Antibody changes at an interface with ClpS

The target is ATP-dependent Clp protease adapter protein ClpS: MTRTTVTPRPQAKTRTERPKLYKVILLNDDFTPRDFVVTVLKGVFRMTEGEALGVMLTAHRRGACVVAVYTREVAETKAQQGTSAGQAAGYPLTFTTEREE

The starting antibody Fv, numbered sequentially along each chain: VH: QVQLVQSGAEVKKPGASVKVSCKASGYTFINWTIHWVRQAPGQGLEWMGRIQPRIGTTKYAPRLQDRVTMTRDTSTSTVYMELSSLRSEDTAVYYCARGKEGSGPFAYWGQGTTVTVSS VL: DVVMTQSPLSLPVTLGQPASISCKSSQSLLYDNGNTALNWFQQRPGQSPRRLIYEVSNRDSGVPDRFSGSGSGTDFTLKISRVEAEDVGVYYCMQRFGTSATFGQGTRLEIK

Computed backbone of the complex, before any changes:
Amino acid sequence: MTRTTVTPRPQAKTRTERPKLYKVILLNDDFTPRDFVVTVLKGVFRMTEGEALGVMLTAHRRGACVVAVYTREVAETKAQQGTSAGQAAGYPLTFTTEREE
Amino acid sequence: QVQLVQSGAEVKKPGASVKVSCKASGYTFINWTIHWVRQAPGQGLEWMGRIQPRIGTTKYAPRLQDRVTMTRDTSTSTVYMELSSLRSEDTAVYYCARGKEGSGPFAYWGQGTTVTVSS
Amino acid sequence: DVVMTQSPLSLPVTLGQPASISCKSSQSLLYDNGNTALNWFQQRPGQSPRRLIYEVSNRDSGVPDRFSGSGSGTDFTLKISRVEAEDVGVYYCMQRFGTSATFGQGTRLEIK
């Protein structure tokens, strides 16, 4: 007997039960130091140093970078935590949320 | 190629308002902050503030914050700077500017917009 | 507010000779990570400003290597090793520490 794990494919019939997901987006702001951005990504988003550097560099190259995807309430909380860390240090560091489709 | 193209020269009377536009092209508009800098005749550069177009957040220089408003229209990739209660000392060339990957602000500049405030 | 003070304000130079422009900030521009938020700009007559140097000493693309920046903390210098006729204009230092930017008052470079 083969052991089968059935993972339902996201289909229209399951959409009413899936949580709506939200991206957290880091915005480049031209003022916040690169090292501080890495520190916040490690602390608030629990990234390794390599992951945090990659996100920071992407935000510098493209102007923005998706940091993580969560449910709405978690995404809003994390974005606010990251943004508040910038405010406490006197930087305009900003994380925003955007619905994922 | 990144381009910032500004609206044409304006002549205003004291007490009026002026709204200068800066149309961006050659990049993803909502990803990059736009700064405004002005220069009075024979004078140096003065930073006025900045806007992040994705969410419309602004920061203004304290000396101007009561009179300056920055907005954007994402459908036209355009930012606007409005300065109210104009005085003769607001006569200047007004520039928009954008940062560059990895090197920070003011790498790309608009052509400038001359605003003359005279009675 | 961070005040940026340039000297000299007027700099007449003989073609082919070196030029040096000083910029002093009212507070340190050094981040904890060793980065320094100091830029240099050139404005030729009748033109928009052009960034020459970012983060003290990094030349922007297309800037000739006769331009160099140095300094730390509160004291910064822009040098032109051999002044050319195209270098005529006004030079500004600028800080971008924290949430705002401020410029020095400018140094007018002229050929004498």

Every structure and outcome here is a computed view of the interface, not a laboratory measurement.

Q: In round 1, if heavy R54K and light T99L are made, does predicted binding suffer?

A: Yes, severely. Heavy R54 forms a salt bridge with target E98 and rests on target L27, while light T99 lies against target Y91 and P92. Neither replacement can be placed reliably. Lysine keeps the charge but may lack arginine's reach, though the two changes cannot be judged separately.

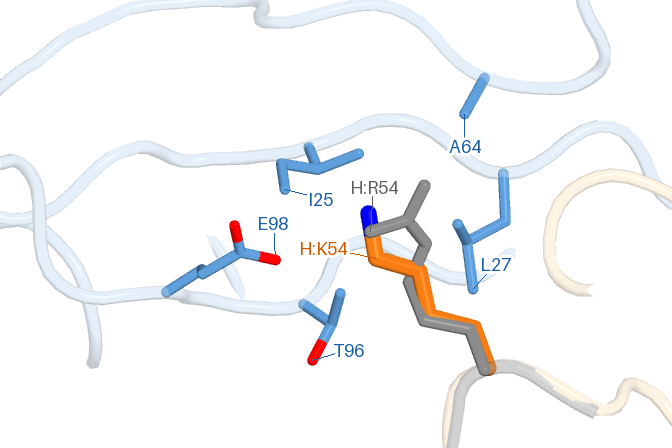
Heavy R54K overlaid on the earlier pose near target L27 and E98, with the old side chain gray, the new one orange and target residues blue. The close-ups each come from a single predicted structure, whose polar contacts are dashed; the text counts only contacts that most of the models share.

Q: In round 2, is the heavy N31H variant predicted to bind better or worse than the starting design?

A: Far worse. Heavy N31 hydrogen-bonds to the backbone of target R62 and touches target G63, whereas the histidine's position is uncertain. A ring may fit poorly where a small amide meets the backbone.

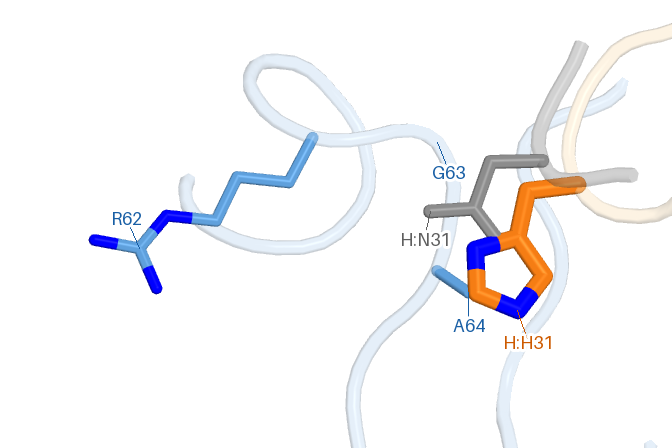
Heavy N31H beside target R62, G63 and A64.

Q: In round 3, which way does predicted affinity move with light R96H and light T99Q?

A: Upward, and both changes are kept. Light H96 stays against target F31 but loses arginine's hydrogen bond to the target D30 backbone. Light Q99 retains threonine's contacts and adds hydrogen bonds to the backbone of target G90 and Y91, while heavy P105 gains contact with target F31. The longer amide may contribute, but neither change is tested alone here.

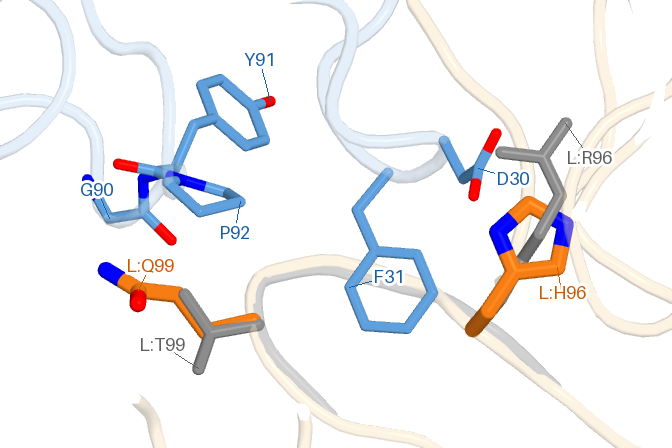
Light R96H and T99Q with target D30, F31, G90, Y91 and P92.

Q: In round 4, is predicted binding better after light N33T and light H96N, or not?

A: Better, yes, and both carry forward. Light T33 touches target D35 as asparagine does. Light N96 keeps target F31 and restores the bond to the target D30 backbone, a plausible but unproven source of the gain. Elsewhere, heavy W32 picks up target R61 and heavy P105 leaves target F31.

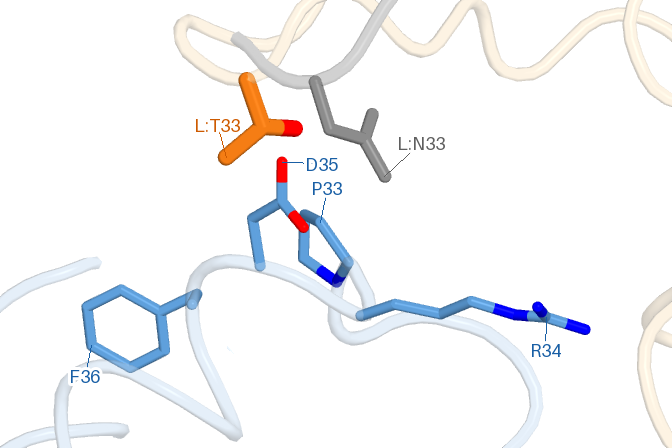
Light N33T near target P33, R34, D35 and F36.

Q: In round 5, do heavy Q52M and light T33N make the modelled association less stable?

A: Yes, much less stable. Methionine extends heavy 52 from target L27 to target D29 and T94, and light 33 still meets target D35. However, heavy R50 loses target F31 and P92, suggesting that the new contacts come at the expense of more useful ones.

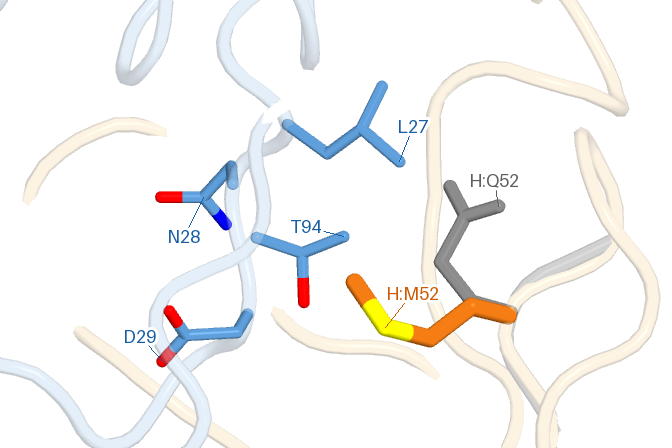
Heavy Q52M among target L27, N28, D29 and T94.

Q: In round 6, does predicted binding rise after heavy E101L?

A: No, it falls. Heavy E101 lies against target R61, while leucine meets target H60 instead. Removing a negative charge beside an arginine probably costs some electrostatic attraction.

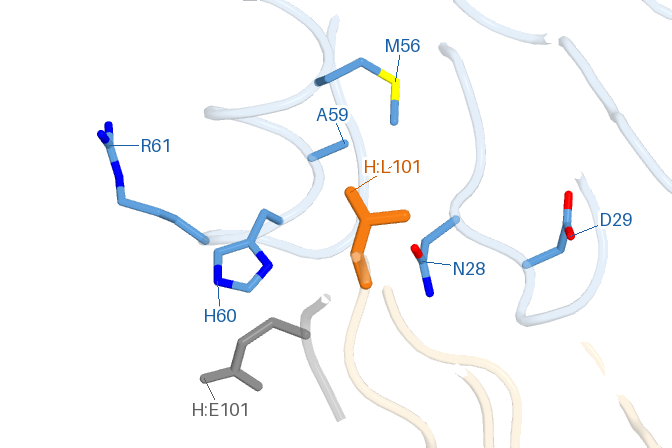
Heavy E101L with nearby target residues, including H60 and R61.

Q: In round 7, if heavy G99N and heavy G104K are made, is binding expected to suffer?

A: Yes, greatly. Both glycines only graze target D30. Heavy N99 hydrogen-bonds to that aspartate, but heavy K104 finds no lasting partner and heavy P105 loses its contact with target D30. The loop may need glycine's small size or flexibility at one or both positions.

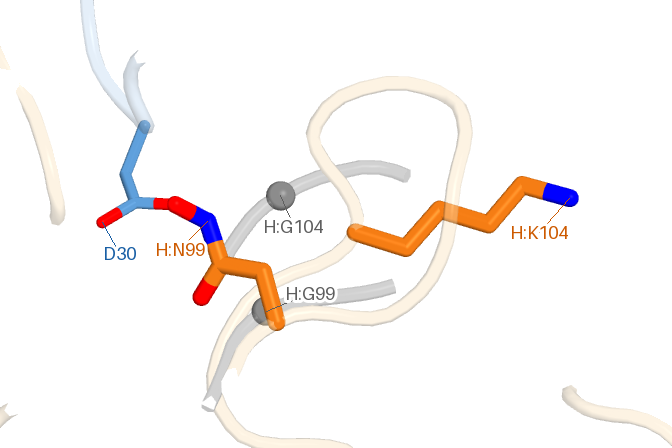
Heavy G99N and G104K around target D30.

Q: In round 8, is the heavy N31Q variant predicted to bind better or worse than the best design so far?

A: Much worse. Heavy N31 bonds to the target R62 backbone and sits against target G63 and A64, while glutamine has no dependable placement. Since the amide is retained and histidine also fares badly, the site appears sensitive to size and shape.

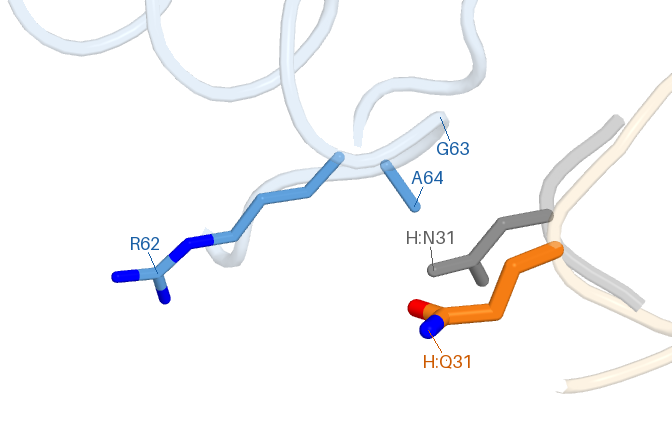
Heavy N31Q beside target R62, G63 and A64.

Q: In round 9, which way does computed affinity move with light Q99W and light S100I?

A: Sharply downward. Tryptophan still covers target G90, Y91 and P92, with the backbone hydrogen bond moving from target Y91 to G90. Light 100 only brushes target F31 either way, but heavy R50 loses that phenylalanine. The combined bulk may disturb neighboring packing.

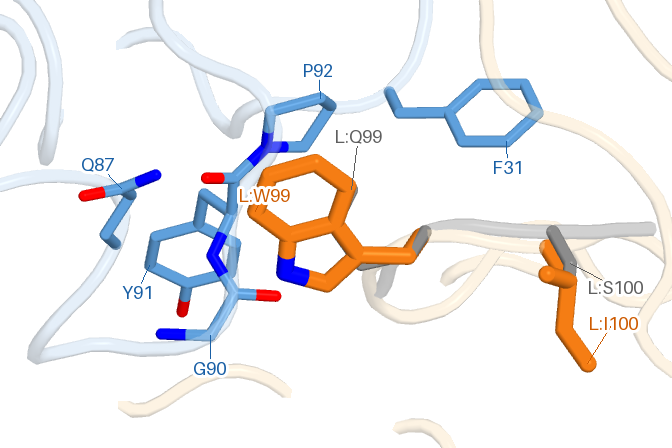
Light Q99W and S100I near target F31, G90, Y91 and P92.

Q: In round 10, is modelled binding better after heavy E101D, or not?

A: Better, yes, and the change joins the best design so far. Glutamate rests on target R61, whereas aspartate only skims target H60 and R61, so contacts do not explain the gain. Taken with the leucine result, it suggests that a negative charge on a short side chain suits this spot.

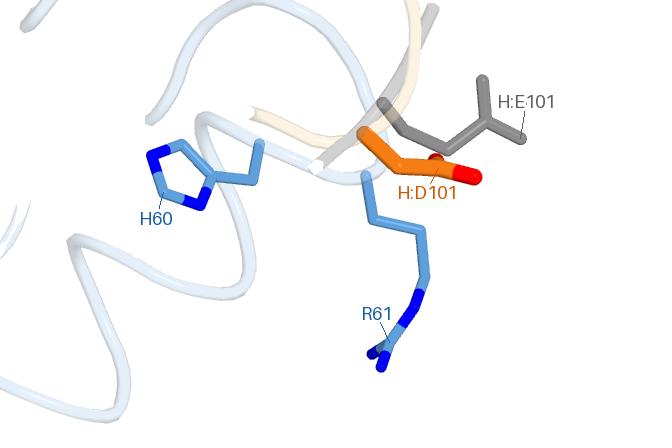
Heavy E101D next to target H60 and R61.

Q: In round 11, do light Y31L and light Q99W make the predicted association less stable?

A: Yes, it becomes less stable. Light Y31 hydrogen-bonds to the target F31 backbone and touches target P33 and Y91; leucine keeps only target P33. Light W99 gains a bond to the target G90 backbone but gives up target Y91, and heavy P105 regains target F31. Losing the tyrosine's bond and the packing around target Y91 may outweigh those additions.

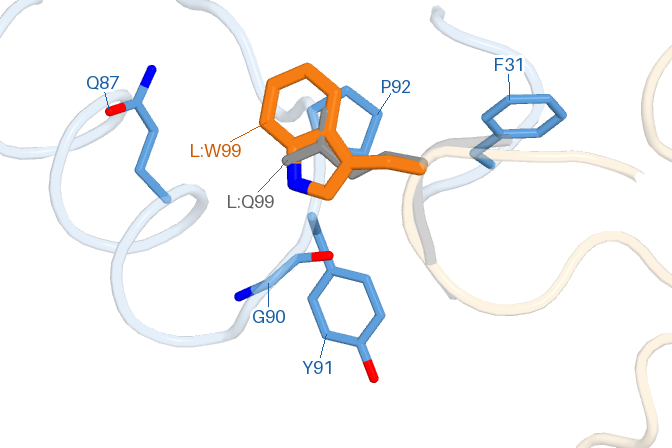
Light Q99W near target F31, G90, Y91 and P92.

Q: In round 12, does computed binding rise after heavy G99N alone?

A: No, it falls steeply. Asparagine again turns a glancing contact with target D30 into a hydrogen bond, but heavy W32 loses its bond to the target R62 backbone. This change is therefore harmful without heavy G104K, perhaps because a side chain here displaces its neighbors.

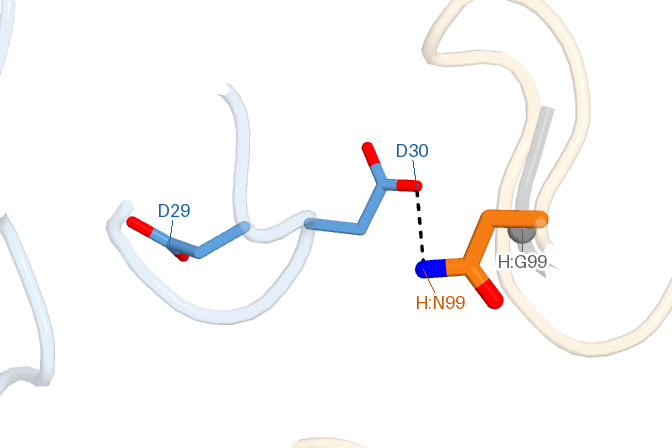
Heavy G99N beside target D29 and D30.

Q: In round 13, if heavy G99R and light Y31W are made, does predicted binding suffer?

A: Yes, badly. Unlike glycine, heavy R99 forms a salt bridge with target D30 and a hydrogen bond to target H60. Light W31 touches target P33 and R34, without tyrosine's backbone bond or its contact with target Y91. New contacts appear elsewhere, including heavy T33 with target N28 and heavy W47 with target F31, while heavy R50 loses target F31 and P92 and light Q99 loses target P92. The interface seems to shift to accommodate the larger residues.

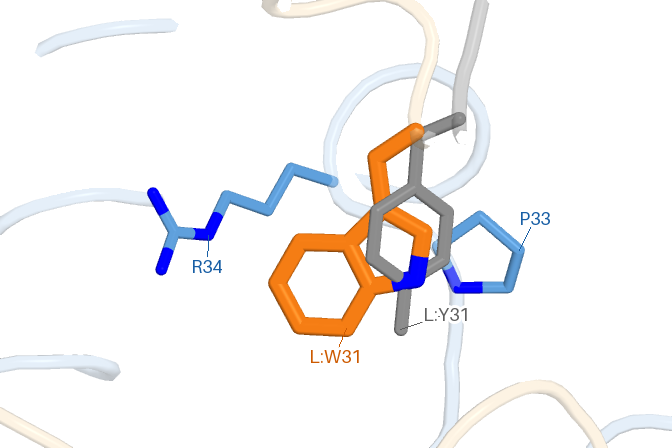
Light Y31W near target P33 and R34, with the earlier binder overlaid on the new pose.

Q: In round 14, is a variant with heavy I55L and light T33G expected to bind better or worse than the best design so far?

A: Neither; it is about the same, and is not kept. Leucine preserves isoleucine's packing against target L27 and T96, while glycine nearly gives up threonine's contact with target D35. That contact may matter little, unless the two changes offset each other.

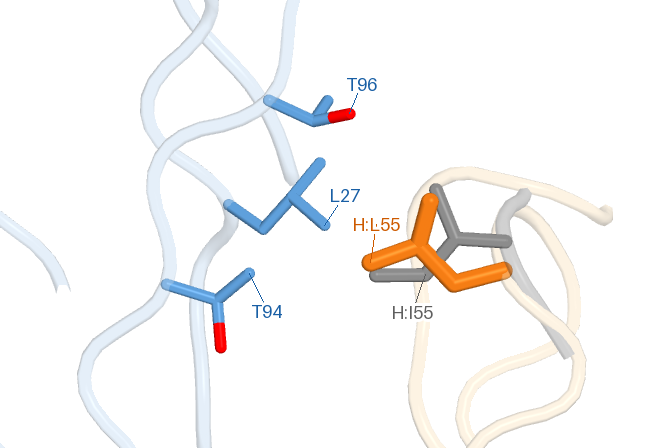
Heavy I55L with target L27, T94 and T96.

Q: In round 15, which way does predicted affinity move with light Q99T?

A: It stays about level, so glutamine remains. Threonine loses target G90 but holds target Y91 and P92. Glutamine's extra reach appears dispensable in this design, which cautions against crediting it for round 3.

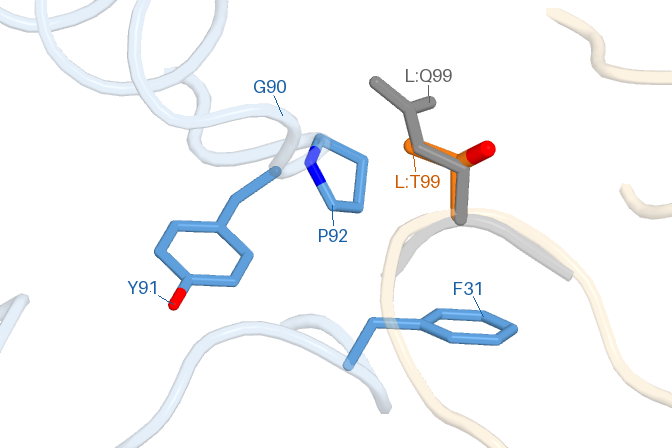
Light Q99T with target F31, G90, Y91 and P92.

Q: In round 16, is computed binding better after light Q99L and light S100M, or not?

A: Not better; it is essentially unchanged, and neither is adopted. Leucine covers target G90, Y91 and P92 as glutamine does, and methionine, like serine, scarcely reaches target F31. Light 99 apparently need not be polar.

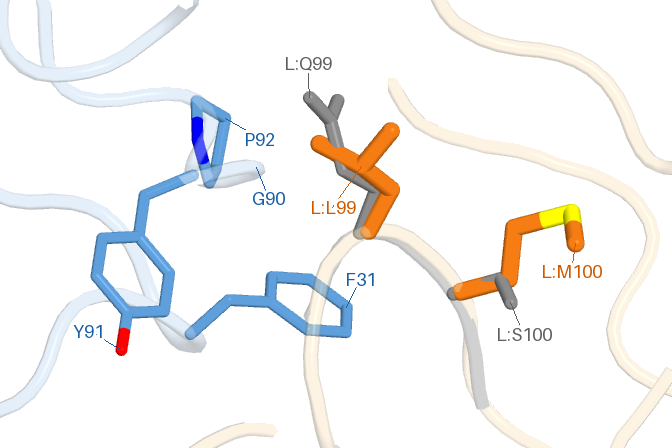
Light Q99L and S100M near target F31, G90, Y91 and P92.

Q: In round 17, do heavy Q52F and light Q99V make the modelled association less stable?

A: Yes, far less stable. Phenylalanine keeps target L27 and adds target D29 and T94, while valine holds target Y91 but loses target G90 and P92. Heavy T33 gains a bond to the target N28 backbone and heavy W47 meets target F31, yet heavy R50 loses target F31 and P92. The resemblance to round 5 suggests crowding at heavy 52, though neither round isolates it.

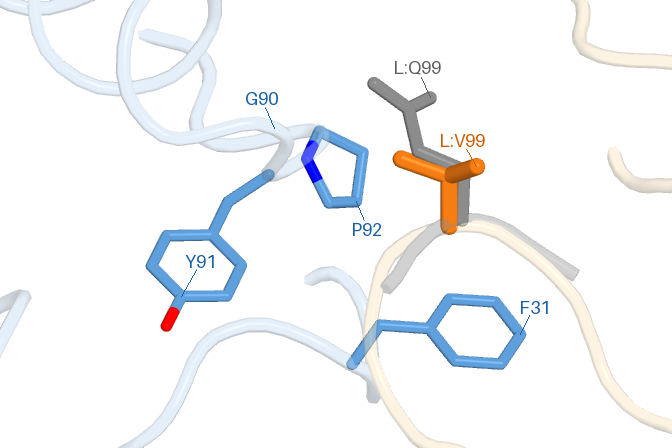
Light Q99V with target F31, G90, Y91 and P92.

The best design overall comes from round 10 and carries heavy E101D with light N33T, R96N and T99Q. It is predicted to bind far better than the start, with a confidently modelled interface.

Its sequence: VH: QVQLVQSGAEVKKPGASVKVSCKASGYTFINWTIHWVRQAPGQGLEWMGRIQPRIGTTKYAPRLQDRVTMTRDTSTSTVYMELSSLRSEDTAVYYCARGKDGSGPFAYWGQGTTVTVSS VL: DVVMTQSPLSLPVTLGQPASISCKSSQSLLYDTGNTALNWFQQRPGQSPRRLIYEVSNRDSGVPDRFSGSGSGTDFTLKISRVEAEDVGVYYCMQNFGQSATFGQGTRLEIK

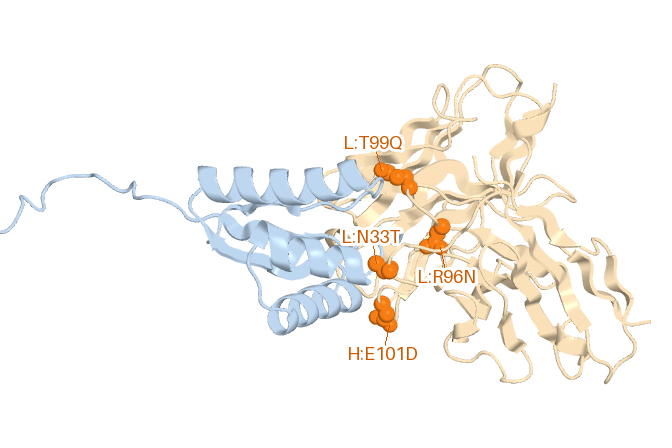
The whole final complex, with the target pale blue, the binder pale orange and side chains that differ from the start as orange spheres.

The predictions favor a binder that surrounds target D30 and F31 with hydrogen bonds and packing, supplied here by heavy H35, R50 and P105 and light Y31 and N96. On one side, they favor the short amide of heavy N31 and the ring of heavy W32 against target R62 and G63, with an aspartate at heavy 101 near target R61. Along the target's strands, they favor glutamine at heavy 52 and a branched hydrophobic residue at heavy 55 against target L27, with heavy R54 paired to target E98. Light 99 accepts glutamine, threonine or leucine against target Y91 and P92.

The predictions disfavor enlarging heavy N31, replacing heavy G99 and putting leucine at heavy 101. On the weaker evidence of paired changes, they also disfavor large hydrophobic residues at heavy 52, tryptophan at light 99 and replacing light Y31. Above all, they favor preserving the existing fit, especially heavy R50 against target F31 and P92, over adding contacts that disturb it.